Minibinder variants against squalene synthase HpnD

The target was squalene synthase HpnD from Acidobacteriota.

Target sequence: MSLRQPSQRFTNASITNFYYSFVFLPREKREAIEAVYSFARRSDDVADSNLPAEVARQQLELCWKDLDRCYRVGALPGHDFSPELAALARAVHRFQIPREHFEELLRGIEMDLSPQRYRTFEELKLYCYRVASTIGLISIEIFGYKNLLTRKYAANLGMALQLVNILRDLQSDARRERIYLPEEDLERFEVPPRSFLEGKPRGRFIELMEFEVERARSYFALARHTLPLEDRHSMVIAEIMGAVYWRILTRIKDRNYNVFGERVRLSRLLKLWIALSVFCGRSGYQP

Starting minibinder sequence: EKFNEQEYKLFKLGGYIYGFNLIKDVVEEEKKIASEKDAKKLEKQFKKLEKQLNKLKKAKANAKESDMALFSKLAFELMDTLFKVENQ

Co-folded model of the target and the binder:
Amino acid sequence: MSLRQPSQRFTNASITNFYYSFVFLPREKREAIEAVYSFARRSDDVADSNLPAEVARQQLELCWKDLDRCYRVGALPGHDFSPELAALARAVHRFQIPREHFEELLRGIEMDLSPQRYRTFEELKLYCYRVASTIGLISIEIFGYKNLLTRKYAANLGMALQLVNILRDLQSDARRERIYLPEEDLERFEVPPRSFLEGKPRGRFIELMEFEVERARSYFALARHTLPLEDRHSMVIAEIMGAVYWRILTRIKDRNYNVFGERVRLSRLLKLWIALSVFCGRSGYQP
Amino acid sequence: EKFNEQEYKLFKLGGYIYGFNLIKDVVEEEKKIASEKDAKKLEKQFKKLEKQLNKLKKAKANAKESDMALFSKLAFELMDTLFKVENQ
Repeated sequence: MSLRQPSQRFTNASITNFYYSFVFLPREKREAIEAVYSFARRSDDVADSNLPAEVARQQLELCWKDLDRCYRVGALPGHDFSPELAALARAVHRFQIPREHFEELLRGIEMDLSPQRYRTFEELKLYCYRVASTIGLISIEIFGYKNLLTRKYAANLGMALQLVNILRDLQSDARRERIYLPEEDLERFEVPPRSFLEGKPRGRFIELMEFEVERARSYFALARHTLPLEDRHSMVIAEIMGAVYWRILTRIKDRNYNVFGERVRLSRLLKLWIALSVFCGRSGYQP
Repeated sequence: EKFNEQEYKLFKLGGYIYGFNLIKDVVEEEKKIASEKDAKKLEKQFKKLEKQLNKLKKAKANAKESDMALFSKLAFELMDTLFKVENQ
């Protein structure tokens, strides 16, 4: 059995979890959000490639150039705009999406181009903002919002989702020489990061995971607290995404924090249940 | 740019149509391996859900909240049955 391409493996996992959210959007907004996630996926695939670092940086520079083209002049008729790039250009102009969110996203992806360790949570927080909160901020421009507090909601939810990804993927990230959990936390609980690769963690692993799960829960709580009532309907897509990831976090906890071997995932049927529940007005997560 | 009531109903209808098509695929898969009793129950519940969806599709933005609530109820009942069958 041949190994899957790195970009296909990552893309399937991330986009599949959000797919059940996007299909509920009106076509114009769905096409816009899909264009945004397609760009984010292509950019992230550069960082997840087996390419030499200098080649990966050259490929990421192409992502920067594409971004510049999308923002310079409205989508000009041109033979060198792919359908995906043309869709992104239409999205950023139609929804007036601030360029800075995409710039921060690319800066976050650049942080993944080489092995990097995060000393403190504040250092990890910057990374999580760049790769996840920015996507939330871009997304709400497409969904539509009236209250500026909804920007805090989007950033907080993005943080929560990324922290769940980090906890879910400890072993697979370690196999790619990536340890995202802060060194200060690993040291506090005496958990050597090499044990993630082995799938038999040492030290006070359960206590570490309890601590990190509570941190993720606090960002779900902040998101809940910062979602204004007047934007609740327009944020239903974000709430579905939050509910899916909240269930993943709950499942991690219910498995006594065993995130090794088989990836913690939700069945297609359960994701449909969650989406319908939130879509029909039920609360998706209650930290 | 806020959703008005009609836009929100059309938004929900679009989601219901897509969710129904995904449920349809799962029902067809589970019927292949389910007992005759469970397959018959799944088919009956699926037909009820389909009938309610067609009612909503006809009404579009004029759909009554009670009819949308009924669709949700039928969908959750079918999903509960699918969970039960899958876990056997």

Nothing was measured in the lab; all structures and effects on binding were computed predictions.

The first variant changed binder Phe76 to Asn and Met79 to Ile, and it scored below the starting design. Both positions lay on helix 3, where Phe76 had rested against target Trp273, Leu276, Ser277 and Arg282, and Met79 against target Leu269, Leu272 and Trp273. The mutant could not be placed reliably on the target, so its contacts were unknown. Losing a large ring from this mostly hydrophobic surface was a plausible cause, although the two mutations were not separated. The start remained the working design.

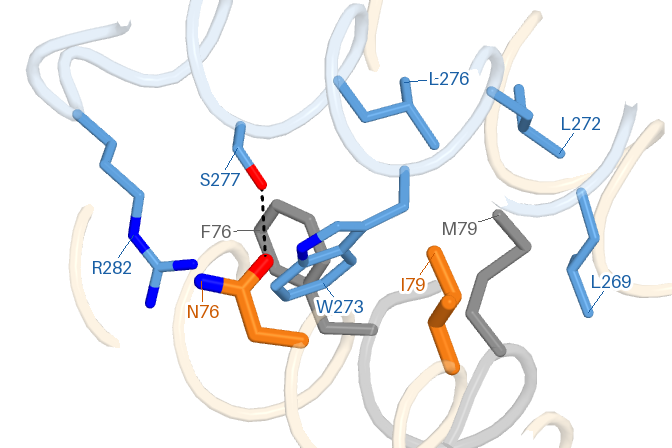
Binder Phe76 to Asn and Met79 to Ile, with old side chains in gray, new ones in orange, and target residues, including Leu269, Trp273 and Leu276, in blue. Throughout, dashed lines are the polar contacts of just the one model drawn; the text counts only contacts that most of the models share.

Changing Phe11 to Asp and Tyr16 to Phe on binder helix 1 left computed binding about the same. Phe11 had touched target Phe24, Leu25, Pro26, Val236 and Phe279, whereas Asp only grazed Pro26. At position 16, Phe kept the tyrosine's contact with target Phe279 but not with Cys280. The contacts did not explain why so much nonpolar surface could be lost without a net cost. Neither mutation was kept.

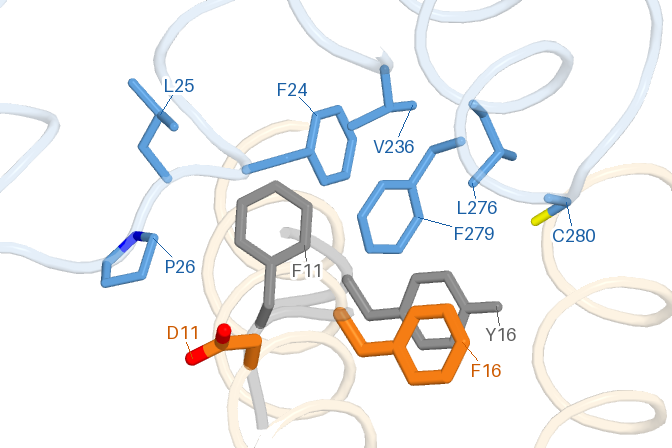
Binder Phe11 to Asp and Tyr16 to Phe, near target residues including Phe24, Pro26, Val236 and Phe279.

Binder Phe76 to Tyr, made alone, was predicted to destabilize the complex. The mutation added only a hydroxyl to the ring that had lain against target Trp273, Leu276, Ser277 and Arg282, yet no dependable bound arrangement emerged. The site may have had little tolerance for a polar group, which is costly to bury without a hydrogen-bond partner. That reading also fitted the Asn variant. Phe76 stayed.

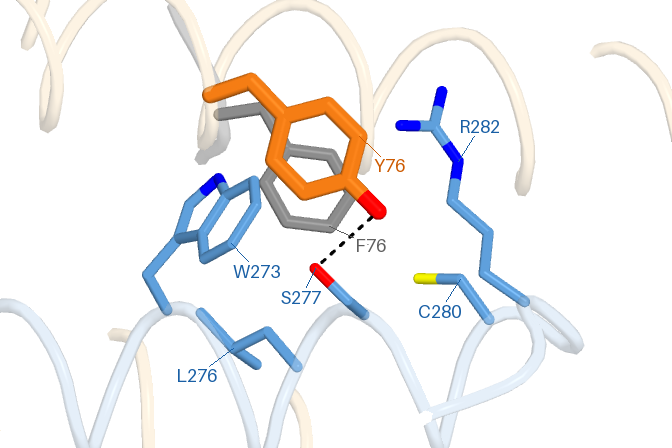
Binder Phe76 to Tyr, with target Trp273, Leu276, Ser277, Cys280 and Arg282.

With Val26 to Phe on binder helix 1, computed binding went up sharply. The short valine had scarcely reached target Arg268, while the phenylalanine lay against Arg268, Leu269 and Leu272. The ring probably filled an open space at the interface, covering the leucines and the nonpolar stem of the arginine. Elsewhere, binder Phe11 lost contact with target Phe24 and Pro26. This variant became the working design.

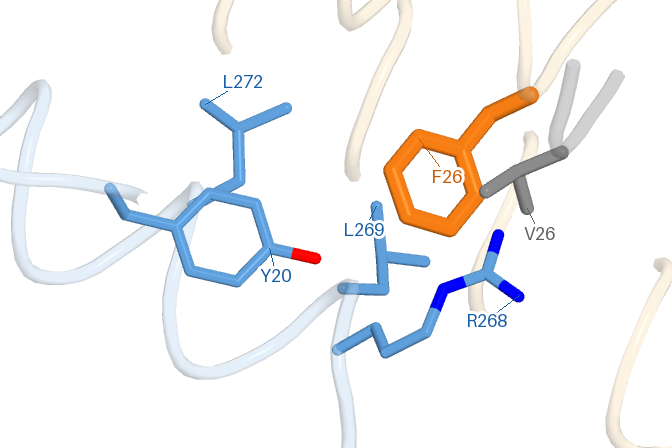
Binder Val26 to Phe, with target Tyr20, Arg268, Leu269 and Leu272.

Lys12 to Ile, also on binder helix 1, gave a poorer predicted binder than the working design. Both side chains touched target Phe279, and binder Phe11 regained target Phe24, so the contacts offered no clear reason. A long, flexible lysine can lay its carbon chain on an aromatic ring while keeping its charge in water, which may have suited this spot better than a short, branched side chain. The mutation was dropped.

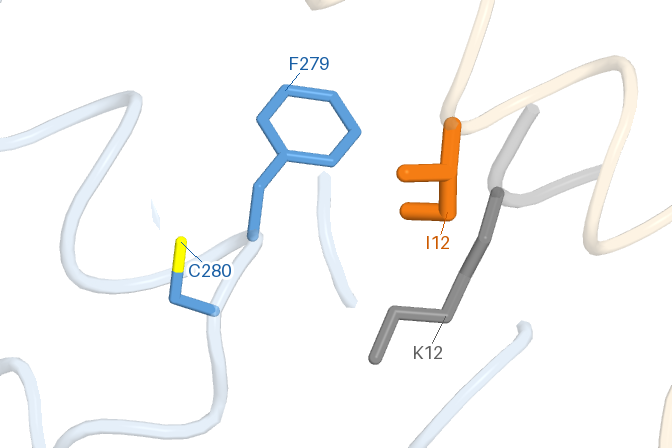
Binder Lys12 to Ile beside target Phe279 and Cys280.

When Phe83 was changed to Leu on binder helix 3, the modelled interaction got weaker. Leucine met the same target residues as phenylalanine, namely Leu269, Leu270 and Trp273. Binder Phe76 even gained a contact with target Cys280, and binder Asp80 a hydrogen bond to target Trp273. The smaller side chain may have covered the patch less fully, or missed an aromatic interaction with the tryptophan. Phe83 was retained.

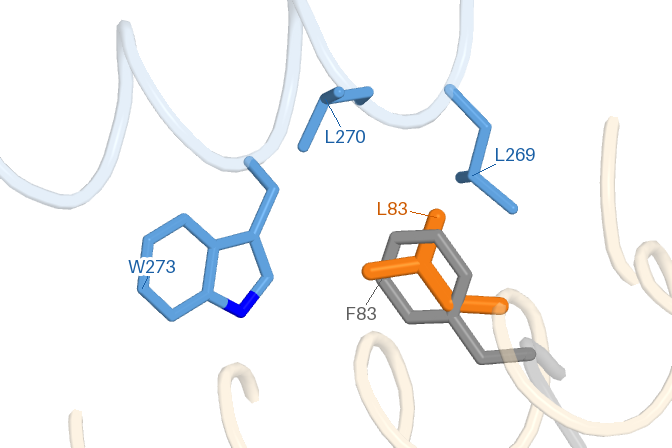
Binder Phe83 to Leu, with target Leu269, Leu270 and Trp273.

A variant combining binder Lys2 to Asn with Lys12 to Met scored below the working design. In the N-terminal loop, Asn2 kept the contact with target Lys146 and added a hydrogen bond to target Ser234. Met12 lay against target Phe279 as lysine had, and target Cys280 exchanged binder Tyr16 for binder Ser72 as a neighbor. Removing the charge at position 12 was a possible cause, given the Ile result, but the blame could not be assigned to either mutation. Both were discarded.

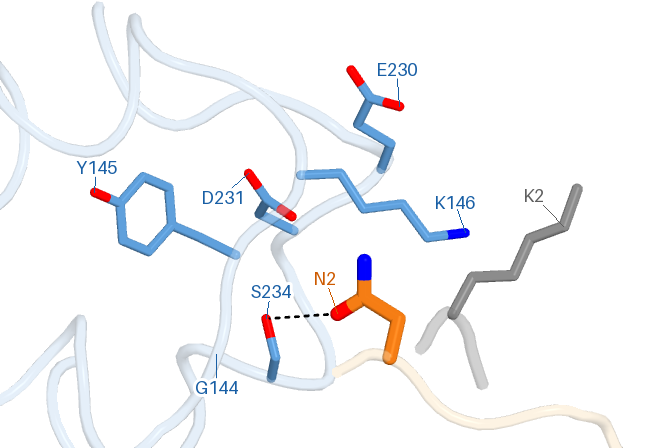
Binder Lys2 to Asn, near target residues including Lys146, Glu230, Asp231 and Ser234.

Tyr18 to Ala on binder helix 1 was predicted to stabilize the complex greatly. The tyrosine had formed a hydrogen bond to target Tyr19 in the starting design, but in the working design it only leaned on target Val23, which alanine hardly reached. Several other contacts shifted. Binder Lys12 gained a hydrogen bond to the backbone of target Phe279, binder Phe11 regained target Pro26, and binder Ser72 replaced Tyr16 against target Cys280. Removing the bulky ring may have let the helix settle more comfortably on the target. Ala18 joined Phe26 in the working design.

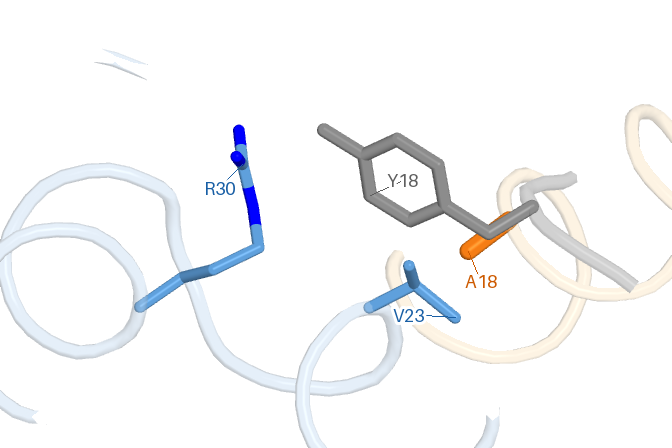
Binder Tyr18 to Ala, with target Val23 and Arg30.

Phe46 to Leu made no appreciable difference to computed binding. This position was on binder helix 2, and neither side chain kept up a contact with the target, which probably explained why one hydrophobic residue could stand in for the other. The working design was left as it was.

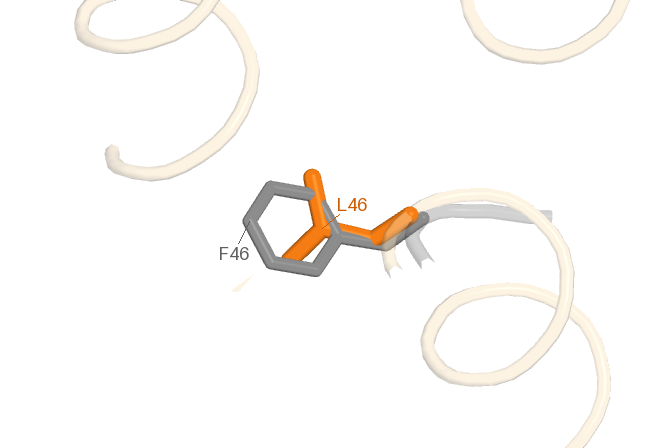
Binder Phe46 to Leu, with no target residue near enough to be drawn.

After binder Phe26 was changed to Ile, computed binding went down. Isoleucine still met target Arg268 and Leu269 but no longer reached Leu272. Binder Ile23 also lost target Leu276, and binder Ser72 and Phe76 lost target Cys280. Together with the earlier valine, this suggested that hydrophobic character alone was not enough at position 26, and that the reach and broad face of the ring mattered. Phe26 was kept.

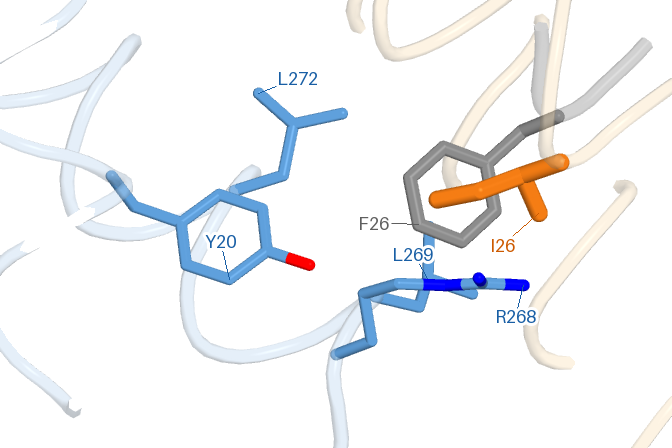
Binder Phe26 to Ile, with target Tyr20, Arg268, Leu269 and Leu272.

The variant with Phe3 to Lys scored about level with the working design. Neither residue had a lasting target contact from this position in the binder's N-terminal loop, which was consistent with its tolerating a change from aromatic to charged. Binder Ala18 gained contact with target Val23, to no evident benefit. The mutation was not carried forward.

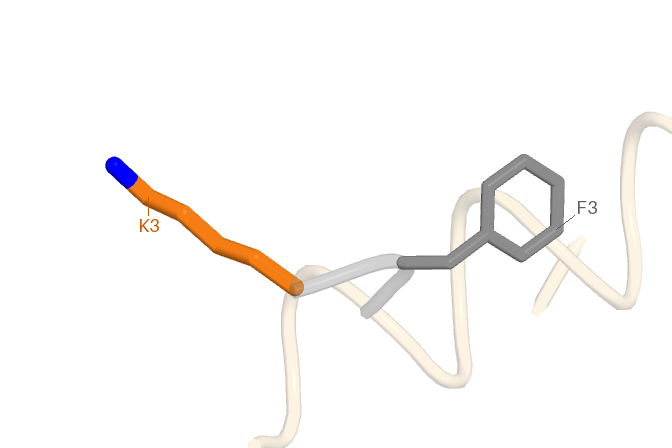
Binder Phe3 to Lys, with the old binder overlaid on the new pose and no target residue close enough to show.

Glu30 to Tyr and Leu78 to Val together made a better predicted binder. On binder helix 1, Glu30 had made no persistent target contact, whereas Tyr30 lay against target Leu269, and binder Glu86 also came to touch that leucine. Position 78, on helix 3, did not engage the target with either side chain. Fuller burial of Leu269 was a plausible explanation, but neither mutation was tried alone, and an indirect effect of Val78 remained possible. Both entered the working design.

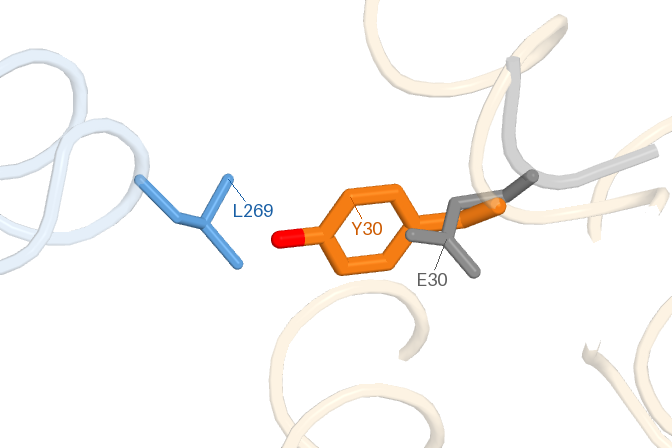
Binder Glu30 to Tyr beside target Leu269.

With binder Gly15 to Gln and Glu86 to Leu, the modelled interaction got much weaker. Gly15, on helix 1, had just brushed target Phe24 and Phe279. Glutamine pressed against Phe279, while binder Phe11 lost that residue and binder Ala18 gained target Phe24. On helix 3, Leu86 made only a glancing contact with target Leu269, where glutamate had rested. A side chain at position 15 may have crowded a close approach between the proteins, though the change at 86 could also have contributed. Neither was adopted.

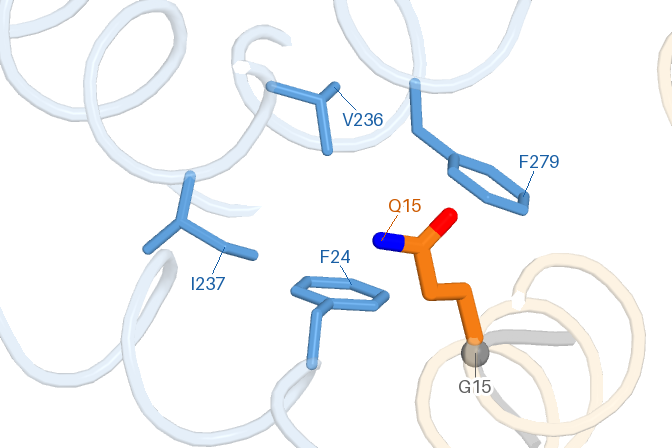
Binder Gly15 to Gln, with target Phe24, Val236, Ile237 and Phe279.

Tyr16 to Val with Gly19 to Trp, both on binder helix 1, scored far below the working design. Valine gave up most of the tyrosine's contact with target Phe279. Gly19 had only skimmed target Phe24 and Leu276, while tryptophan met both of them as well as Ala275 and Phe279. However, binder Lys12 lost its hydrogen bond to the target backbone, and binder Ile23 and Phe76 lost target Leu276 and Cys280, respectively. The large indole may have wedged the surfaces apart, although its effect was not separated from that of Val16. The variant was set aside.

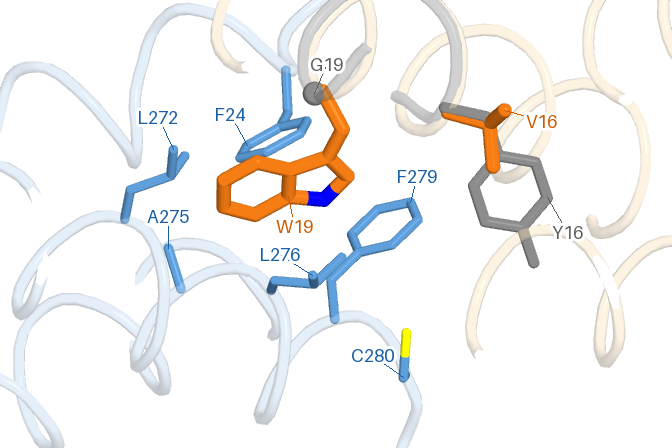
Binder Gly19 to Trp and Tyr16 to Val, near target residues including Phe24, Ala275, Leu276 and Phe279.

Binder Glu1 to Ser and Lys84 to Glu left the modelled interaction essentially unchanged. One mutation removed a charge at the N-terminus and the other reversed a charge on helix 3. Neither position held a target contact before or after, so these charges probably mattered little to the interface. The working design kept Glu1 and Lys84.

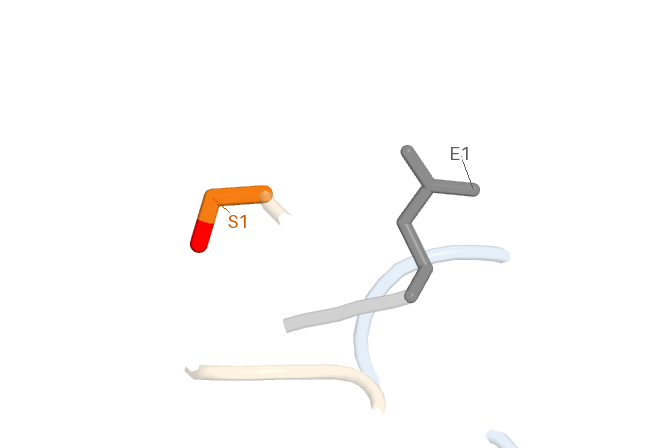
Binder Glu1 to Ser, with the old binder superimposed on the new pose and no target residue within drawing range.

For binder Lys12 to Arg, computed binding held about steady. Arginine only grazed target Phe279 and lacked the lysine's hydrogen bond to its backbone, while binder Tyr16 regained target Cys280. That hydrogen bond therefore seemed dispensable. Since the Ile and Met variants had both fared worse, a long, positively charged side chain may have counted for more than close contact with the ring. Lys12 stayed in place.

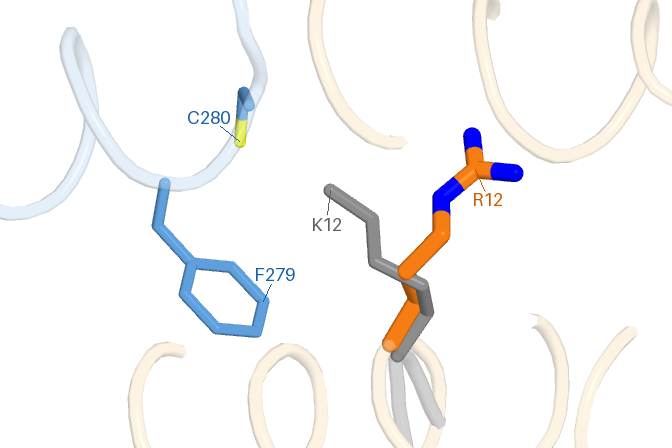
Binder Lys12 to Arg beside target Phe279 and Cys280.

Pairing binder Phe46 to Leu with Val78 to Ile gave a variant that scored on a par with the working design. These were conservative exchanges on helices 2 and 3, and neither the old nor the new residues stayed in touch with the target. The result agreed with that of Leu46 alone, and the mutations were not kept.

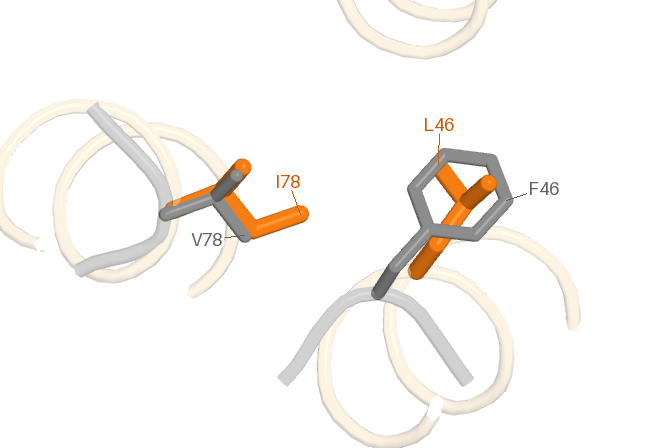
Binder Phe46 to Leu and Val78 to Ile, with no target residue close enough to appear.

The best design overall carried Tyr18 to Ala, Val26 to Phe, Glu30 to Tyr and Leu78 to Val. It was a far better predicted binder than the start, and its interface was modelled with confidence.

Final minibinder sequence: EKFNEQEYKLFKLGGYIAGFNLIKDFVEEYKKIASEKDAKKLEKQFKKLEKQLNKLKKAKANAKESDMALFSKLAFEVMDTLFKVENQ

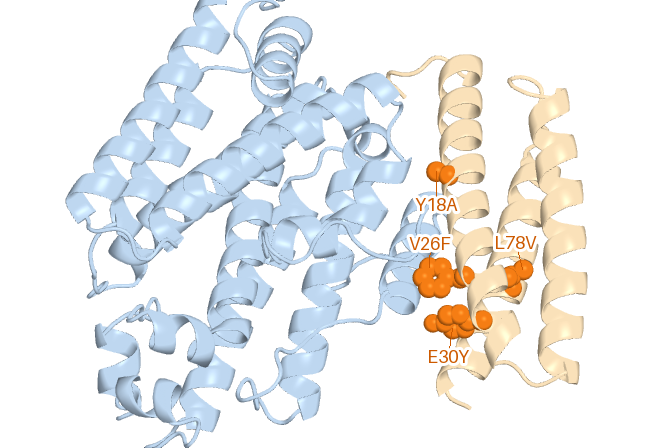
The whole final complex, with the target in pale blue, the binder in pale orange and the side chains that differ from the start as orange spheres.

The predictions favored a binder whose helices 1 and 3 covered the largely hydrophobic target surface from Arg268 to Cys280. The clearest preferences were for phenylalanine at three binder positions. Phe26, against target Tyr20, Arg268, Leu269 and Leu272, outscored Val and Ile. Phe76, near target Trp273 and Leu276, outscored Tyr, and Phe83, on target Leu269, Leu270 and Trp273, outscored Leu. Binder Tyr30, next to target Leu269, was favored in combination with Val78. Binder Leu22, Ile23, Met79 and Leu82 completed the nonpolar face, and binder Glu29 formed a salt bridge with target Arg268, though none of these was varied alone.

Along the earlier part of binder helix 1, the predictions favored a small residue at 18 and Lys or Arg at 12. They also pointed to keeping glycine at 15 and 19, although that evidence came from paired mutations. The changes to avoid were added bulk at 15, 18 and 19, a polar group at 76, smaller aliphatic residues at 26 and 83, and a hydrophobic replacement at 12. The mutations tried at binder positions 1, 3, 46 and 84, all off the interface, had little effect on computed binding.